# Nanobody variants against the endoribonuclease YoeB

The target was the bacterial endoribonuclease YoeB: MSWKIILSKQAAKDAKKIASAGLKPKVQKLLGILQENPYQPPYEKLVGDLKDYYSRRINIQHRLVYQVLESERMIKILRMWSHYE

The starting nanobody, numbered sequentially like the target, was: QWQLVESGGGLVQAGGSLRLSCTASGRTPVLLGVGWYRQTAGNEREWVAYILIDDKTKYADSVKGRFTISRDNAKNTVYLQMNSLKPEDTAVYYCAAVNNGRGILPKPGSYDSWGQGTPVTVSS

Predicted structure:
Amino acid sequence: MSWKIILSKQAAKDAKKIASAGLKPKVQKLLGILQENPYQPPYEKLVGDLKDYYSRRINIQHRLVYQVLESERMIKILRMWSHYE
Amino acid sequence: QWQLVESGGGLVQAGGSLRLSCTASGRTPVLLGVGWYRQTAGNEREWVAYILIDDKTKYADSVKGRFTISRDNAKNTVYLQMNSLKPEDTAVYYCAAVNNGRGILPKPGSYDSWGQGTPVTVSS
Repeated sequence: MSWKIILSKQAAKDAKKIASAGLKPKVQKLLGILQENPYQPPYEKLVGDLKDYYSRRINIQHRLVYQVLESERMIKILRMWSHYE
Repeated sequence: QWQLVESGGGLVQAGGSLRLSCTASGRTPVLLGVGWYRQTAGNEREWVAYILIDDKTKYADSVKGRFTISRDNAKNTVYLQMNSLKPEDTAVYYCAAVNNGRGILPKPGSYDSWGQGTPVTVSS
């Protein structure tokens, strides 16, 4: 396994909502992609004070927001529950 | 579709405290950052503090040590605890949020949505 996935406390709470919405398989697919290469397109890299943060769409409504921790070779999931209208 | 609403403003004597709330309601996206600003008549909005999605915080020098920003994700609310208030802190306080990540905080143009403001008056 190239990259380790960890979840913030809030992301763990978000994951329960994702599972209740039937979106667990889509998130698991994205996590698999991140474990192989967190820089594999498509993703959004954020700017300014948010420069170390990335997001990927789960579906039309929700985004996976994460940090890439290069020195630890870890990916920290910050949020995954959102409603984008 | 969604909005920010400030509350908790009012009149307080110098040296007193207030806690402002900024609640996101409706179909709220993931907020990458939330900031507080203040404005006096005839002046541009002055940045006060912000909190990022990972709870990192930053403060304007004029409020460091006196104000604390925090977040309760269960309530979709960001707080500004204002202690040791001075007459110079008198202003209308606004909260603002970033959900697209295109701007550079704390520049006002970086925010995607603004609240309508809550007035704070600090009497001497």

Nothing here was measured; every structure and every effect on binding was predicted.

## Tyr50 to Lys and Ile53 to Glu

The way I saw it, these two CDR2 changes were a predicted loss for binding. In the starting design, our first template, Tyr50 hydrogen-bonded to the target's Asp49, and Ile53 lay against its Val65 and Arg79. The mutant could not be placed reliably. Both new charges looked complementary, but perhaps could not repay the lost packing.

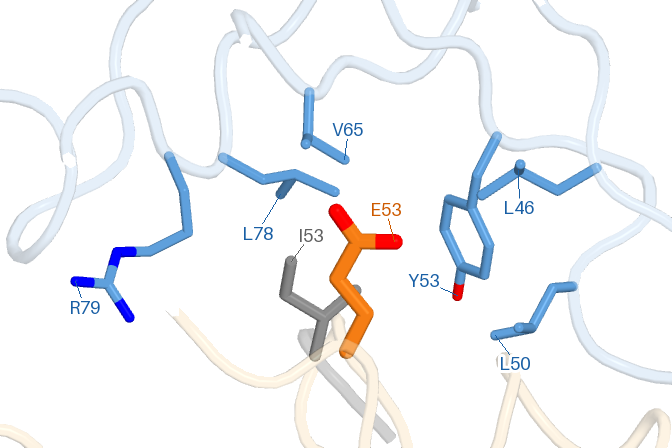
Ile53 to Glu, overlaid on the template's pose, with the old side chain gray, the new one orange, and target residues including Val65 and Arg79 blue. Only one of the repeated predictions is pictured each time, with dashes for its possible hydrogen bonds; some don't hold up in repeat predictions, and the text doesn't count them.

## Ile53 to Tyr and Lys56 to Met

For predicted binding, this CDR2 pair was detrimental. Lys56 had only grazed the target's Tyr53 and Gln67. No trustworthy pose emerged, so I could only suspect that a rigid ring fitted poorly where isoleucine had met YoeB's Val65 and Arg79.

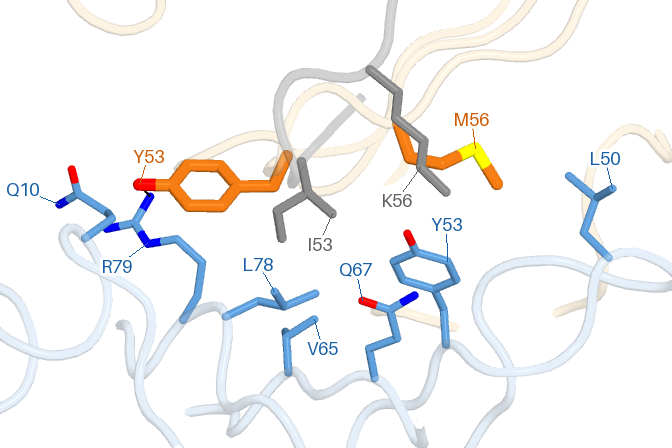
Ile53 to Tyr and Lys56 to Met, with target Tyr53, Val65, Gln67 and Arg79.

## Val30 to Ile and Ile104 to Phe

Compared with the template, this mutant showed a gain in predicted affinity, and it became the new template. In CDR1, Val30 had reached only the target's Arg79; isoleucine, one carbon larger, added the hydrophobic Val65 and Trp81. In CDR3, Phe104 rested on target Asp49, where Ile104 had lacked a steady partner.

Hydrogen bonds moved too. The binder's Asp54 and Leu105 gained bonds to target Gln67 and Asp49, while Tyr50 and Asn99 lost theirs. Either change could have been responsible.

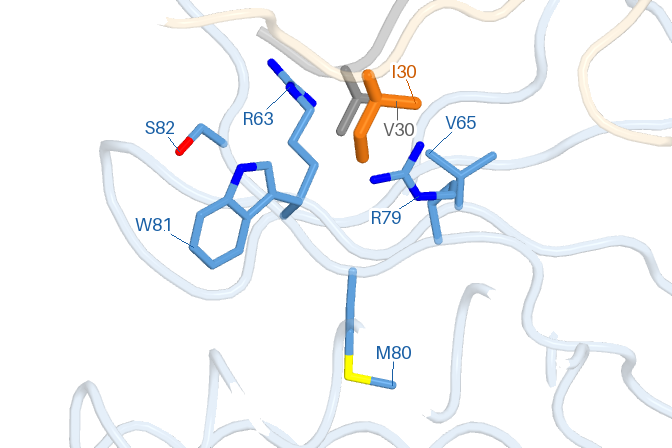
Val30 to Ile, with target Val65, Arg79 and Trp81.

## Leu32 to Ile and Asp54 to Leu

According to the structural model, these changes sharply decreased binding, leaving no dependable pose. Leu32, in CDR1, had nestled against the target's Leu46, Leu50 and Val65, where a differently branched chain might fit badly. Asp54, in CDR2, had hydrogen-bonded to target Tyr53 and Gln67, which a leucine side chain cannot do.

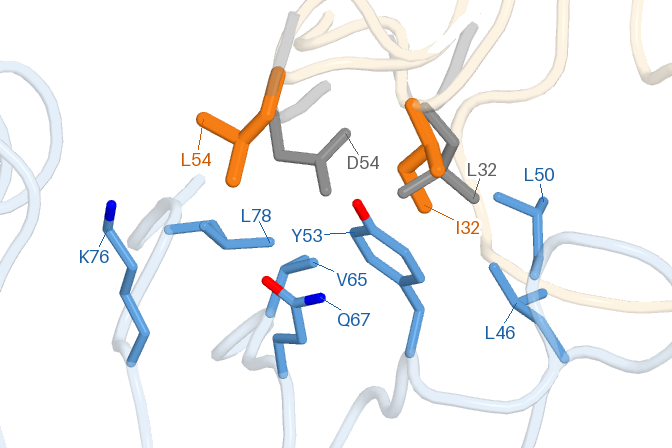
Leu32 to Ile and Asp54 to Leu, with target Leu46, Leu50, Tyr53 and Gln67.

## Tyr50 to Glu and Ile53 to Tyr

For this mutant, predicted binding was far lower. Tyr50 had leaned on the target's Asp49, and Ile53 on its Tyr53, Val65, Leu78 and Arg79. The new pose was uncertain, but glutamate may have repelled the aspartate while tyrosine crowded the space isoleucine had filled.

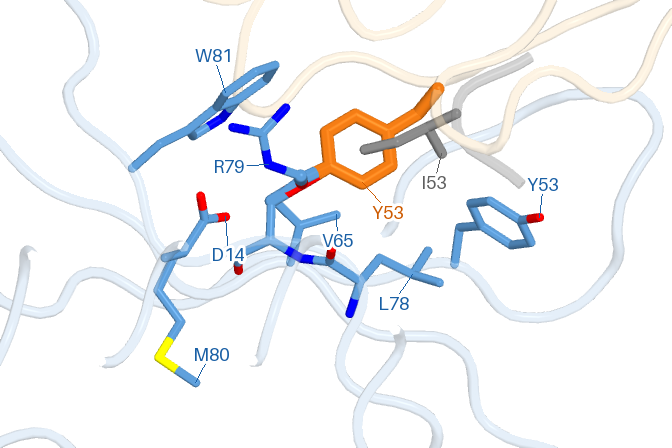
Ile53 to Tyr, with target Tyr53, Val65, Leu78 and Arg79.

## Thr28 to Arg and Gly101 to Thr

When these changes entered the template, predicted binding was greatly weakened. Thr28, in CDR1, had merely brushed target Trp81, whereas Gly101, in CDR3, had bonded backbone to backbone with target Val47. With no reliable complex to inspect, my guess was that the loop needed glycine's flexibility.

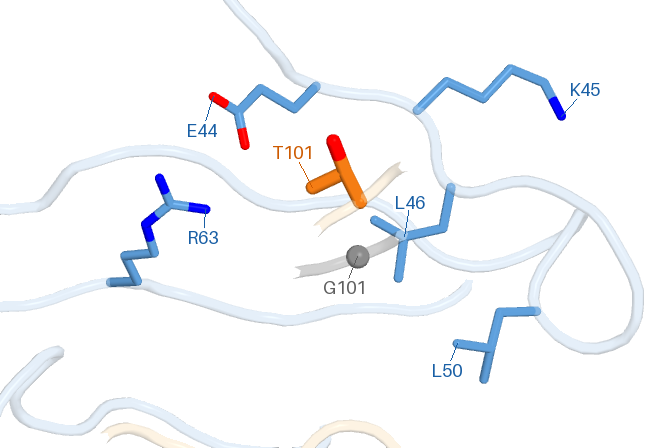
Gly101 to Thr, with target Glu44, Leu46 and Leu50.

## Gly103 to Arg and Asp112 to Gly

As I read the prediction, this CDR3 pair was a loss for binding. Gly103 had shared a backbone hydrogen bond with target Asp49; arginine found no lasting contact, and position 112 had none before or after. The pose shifted, and the binder's Asp54 lost its bond to target Gln67, suggesting that the disturbance spread beyond one loop.

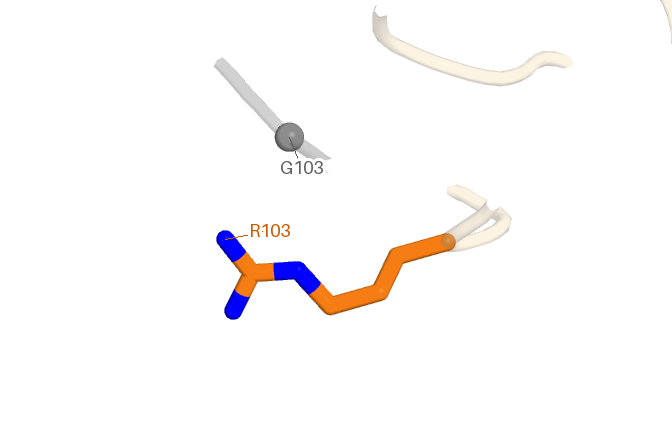
Gly103 to Arg, with the old binder overlaid on the new pose and no target residue near enough to draw.

## Ile30 to Gln and Phe104 to Ile

For modelled binding, these changes were strongly detrimental, and no convincing pose remained. Polar glutamine was probably a poor substitute for isoleucine against the target's Val65, Arg79 and Trp81, although removing the ring that lay on its Asp49 may also have mattered.

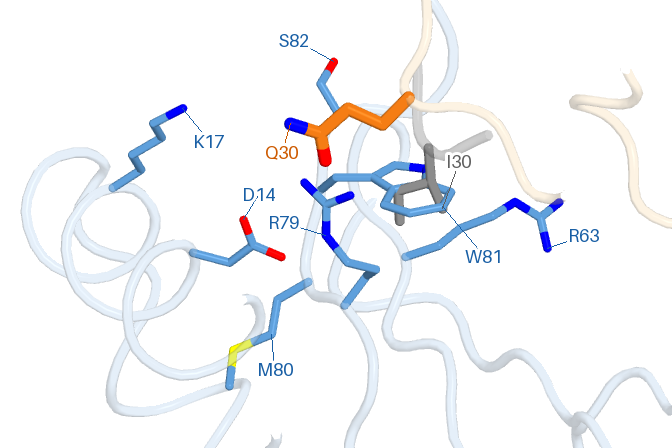
Ile30 to Gln, with target Arg79, Met80 and Trp81.

## Ile53 to Val and Pro106 to Arg

Against the template, this mutant showed a large gain in predicted affinity, and both changes were carried forward. The smaller valine kept the target's Tyr53 and Leu78 but let go of its Val65 and Arg79. Arg106, in CDR3, only skimmed target Asp49, as proline had.

Meanwhile, the binder's Tyr50 and Asn99 regained hydrogen bonds to target Asp49 and Arg63. Less bulk, a freer backbone or a positive charge near the aspartate might each have helped.

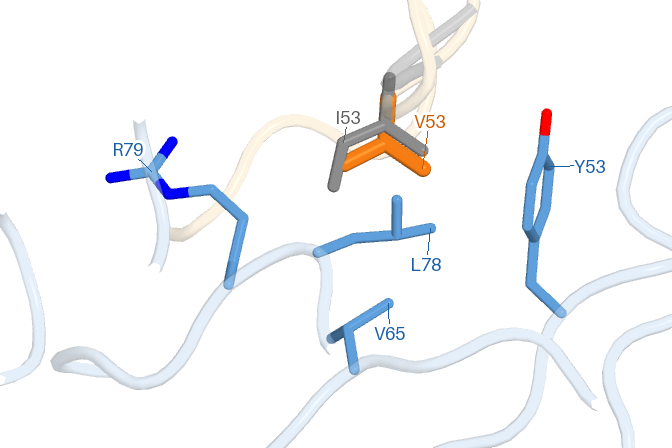
Ile53 to Val, with target Tyr53, Val65, Leu78 and Arg79.

## Asp54 to Met and Leu105 to Arg

According to the model, this pair greatly decreased binding. Methionine still touched the target's Tyr53 and Leu78 but gave up both of aspartate's hydrogen bonds. In CDR3, Arg105 lost leucine's packing on target Leu50 and its backbone bond to Asp49. The binder's Val53 also came away, and new contacts from Leu52 and Phe104 apparently could not compensate.

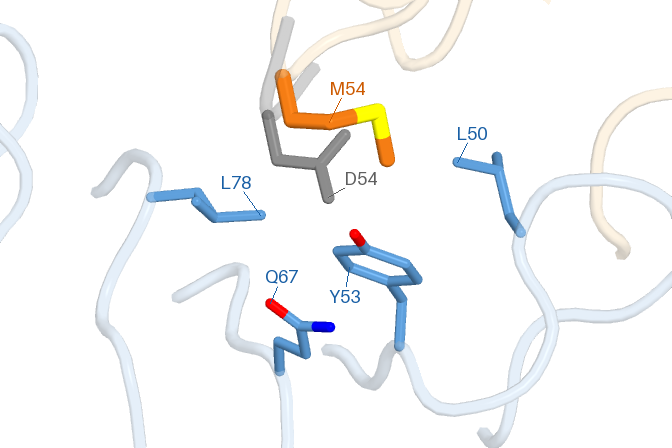
Asp54 to Met, with target Tyr53, Gln67 and Leu78.

## Asp54 to Leu and Leu105 to Tyr

For these changes, computed binding was much lower, with no credible pose. Leucine removed the carboxylate that had bonded to target Tyr53 and Gln67, and tyrosine may have been too bulky against target Leu50. Neither could be blamed alone.

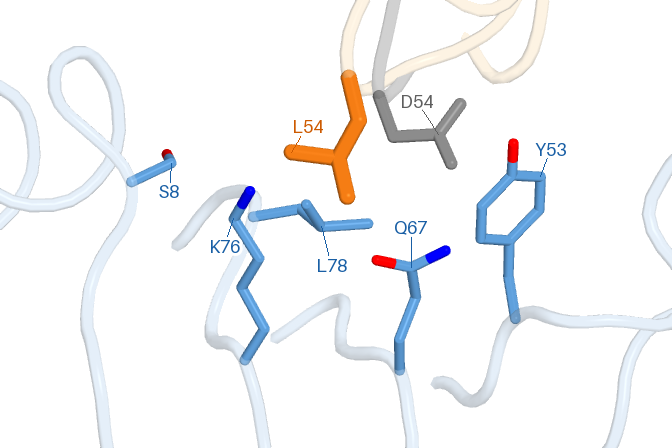
Asp54 to Leu, overlaid on the template's pose, with target Tyr53, Gln67 and Leu78.

## Tyr50 to Asn and Asn99 to Trp

When this pair was introduced, predicted binding was weakened. The short Asn50 lost tyrosine's hydrogen bond and packing with target Asp49. In CDR3, Trp99 lay against target Tyr84 but surrendered the backbone bond to Arg63. The new aromatic contact seemed too little in exchange.

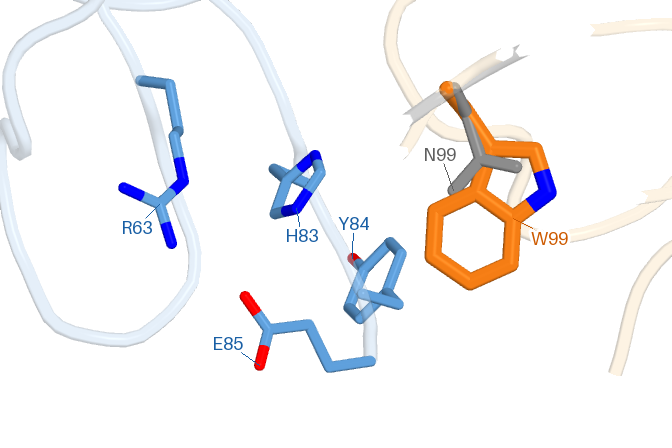
Asn99 to Trp, with target Arg63 and Tyr84.

## Arg27 to Lys and Phe104 to Tyr

To my eye, these conservative changes were a predicted gain for binding, and the mutant became the template. Lys27, in CDR1, rested on target Tyr84 as arginine had, and Tyr104 covered target Gly48 as phenylalanine had. The contacts did not explain the improvement.

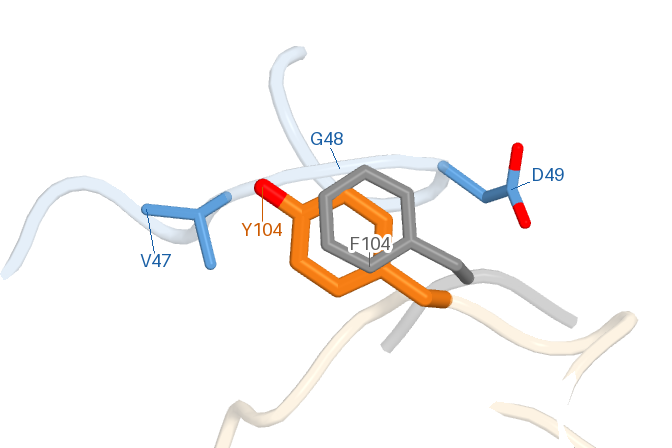
Phe104 to Tyr, with target Val47, Gly48 and Asp49.

## Gly101 to His and Tyr104 to Leu

For expected binding, this CDR3 pair was severely detrimental. Gly101 had lightly touched the target's Glu44, Leu46, Val47 and Leu50; histidine brushed only Leu50. Leu104 lost the packing on target Gly48, whose exposed backbone probably suited a flat ring, and the binder's Leu105 slid from target Leu50 to Asp49.

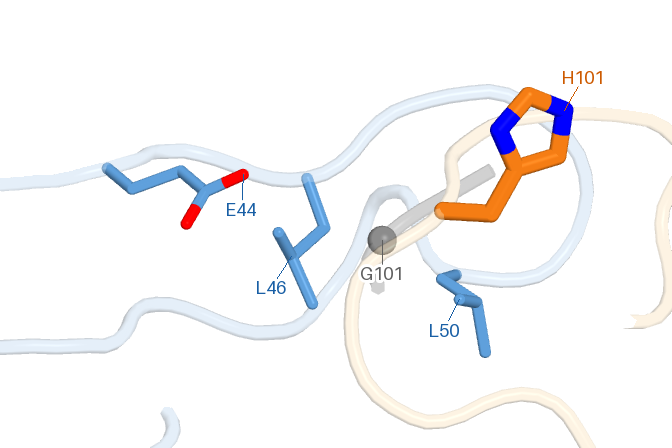
Gly101 to His, with target Glu44, Leu46 and Leu50.

## Ile30 to Val and Tyr104 to Phe

Relative to the template, this mutant showed a loss of predicted affinity. Ile30 had spanned the target's Arg63, Val65, Arg79, Met80 and Trp81, and valine retained only Arg79. Phe104 still covered target Gly48, so I suspected position 30, though the missing hydroxyl could have contributed.

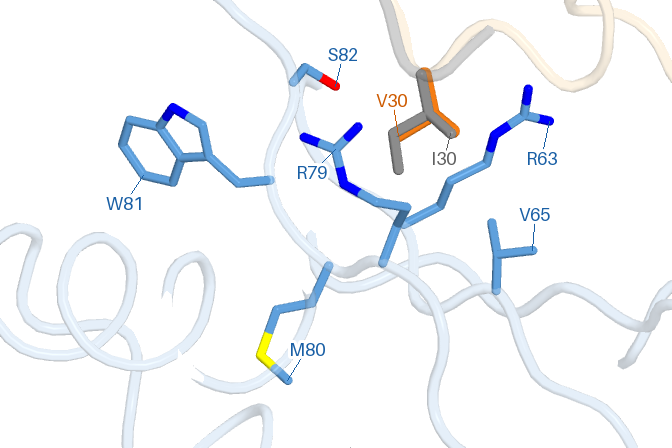
Ile30 to Val, with target Arg63, Val65, Arg79, Met80 and Trp81.

## Thr28 to Ile and Gly103 to Arg

In the structural model, these changes decreased binding steeply. Ile28 kept threonine's backbone bond with target His83 and added packing there. Arg103, however, lost the backbone bond with target Asp49, which seemed the likelier cause.

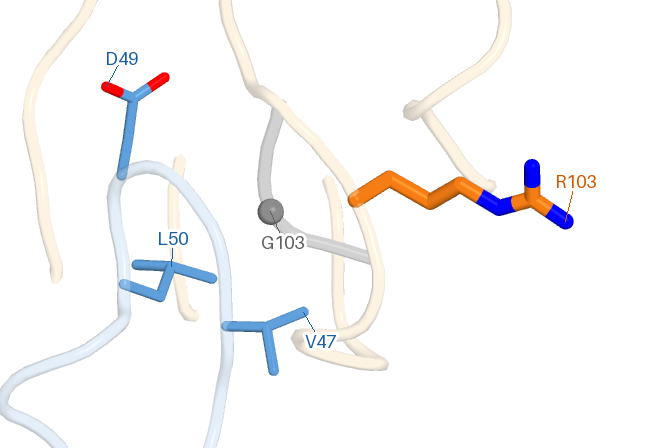
Gly103 to Arg, with target Val47, Asp49 and Leu50.

## Gly103 to Tyr and Arg106 to Lys

For this pair, predicted binding was far lower. Lys106, like arginine, hardly touched target Asp49, while Tyr103 forfeited glycine's backbone bond to it. CDR3 gained some packing, but CDR2 lost contacts with target Tyr53, Gln67 and Leu78. I inferred that a large side chain at 103 unsettled both loops.

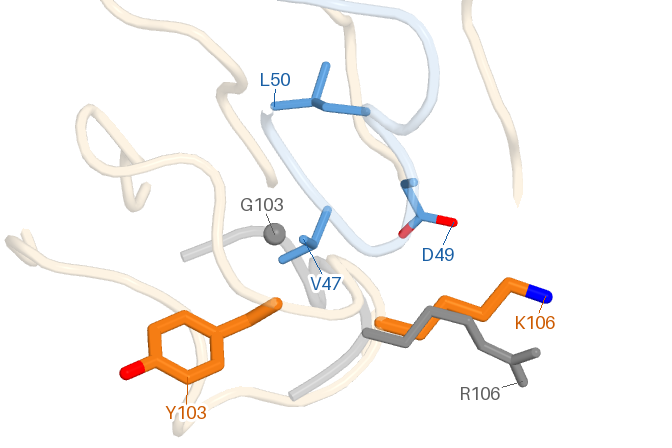
Gly103 to Tyr and Arg106 to Lys, with target Val47, Asp49 and Leu50.

## Pro29 to Ser and Val53 to Leu

With these changes in the template, modelled binding was greatly weakened. In CDR1, proline had only grazed target Ser82, whereas serine bonded to the backbone of target Tyr84. Leu53 added a backbone bond to target Tyr53 and packing on Val65 and Arg79.

Yet the binder's Asn73 and Asn99 lost their bonds to target Gln10 and Arg63, and Ile30 lost target Met80. Local gains may have come at the expense of the overall fit.

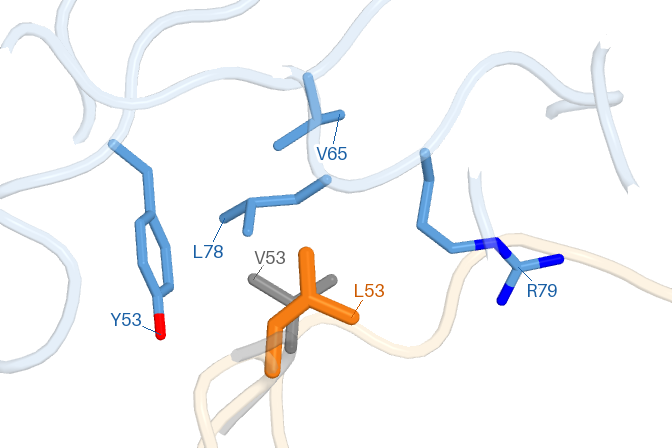
Val53 to Leu, with target Tyr53, Val65, Leu78 and Arg79.

## Gly26 to Ile and Arg106 to Asn

The way I saw it, this pair was a predicted loss for binding. Before and after, position 26 in CDR1 only skimmed target His83, as position 106 did target Asp49. Val53 lost target Leu78 while CDR3 gained packing. The contacts gave no clear explanation, though losing a positive charge near the aspartate may have hurt.

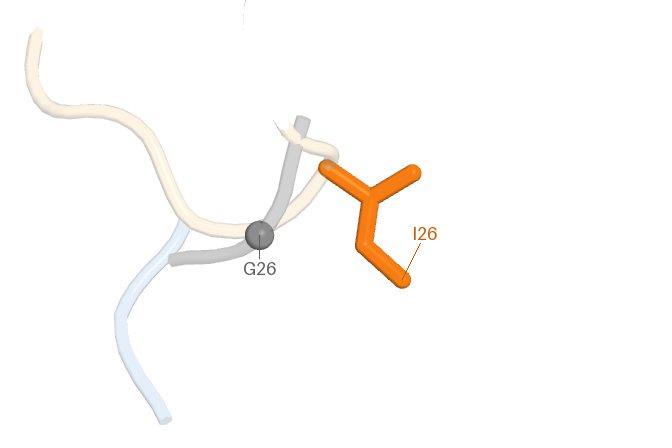
Gly26 to Ile, with no target residue near enough to draw.

## What YoeB wanted from a binder

The best design carried Arg27 to Lys, Val30 to Ile, Ile53 to Val, Ile104 to Tyr and Pro106 to Arg. It had a confidently modelled interface and was predicted to bind far better than the start.

Its sequence was: QWQLVESGGGLVQAGGSLRLSCTASGKTPILLGVGWYRQTAGNEREWVAYILVDDKTKYADSVKGRFTISRDNAKNTVYLQMNSLKPEDTAVYYCAAVNNGRGYLRKPGSYDSWGQGTPVTVSS

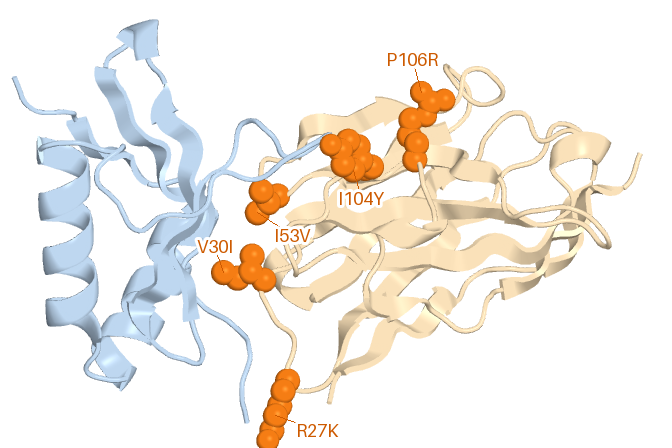
The final complex, with the target pale blue, the binder pale orange, and side chains differing from the start as orange spheres.

Because changes always came in pairs, the preference at any one position remained an inference. In CDR1, the predictions favored aliphatic side chains: Ile30 against the target's Val65 and Arg79 to Trp81, and Leu32 against its Leu46 and Leu50.

In CDR2, they favored Tyr50 reaching target Asp49, a compact Val53 on target Tyr53 and Leu78, and Asp54 bonding to target Tyr53 and Gln67. Lys56 added a salt bridge to target Asp52, and framework Asn73 a hydrogen bond to target Gln10.

In CDR3, they favored a loop lying close along the target's Val47 to Leu50, with glycines at 101 and 103, an aromatic ring at 104, leucine at 105 and perhaps arginine at 106, while the backbone of Asn99 held target Arg63.

They disfavored replacing those glycines, putting bulk or charge at 53, making 54 hydrophobic, making 30 shorter or polar, and buying new packing at the cost of the backbone bonds to YoeB's Asp49.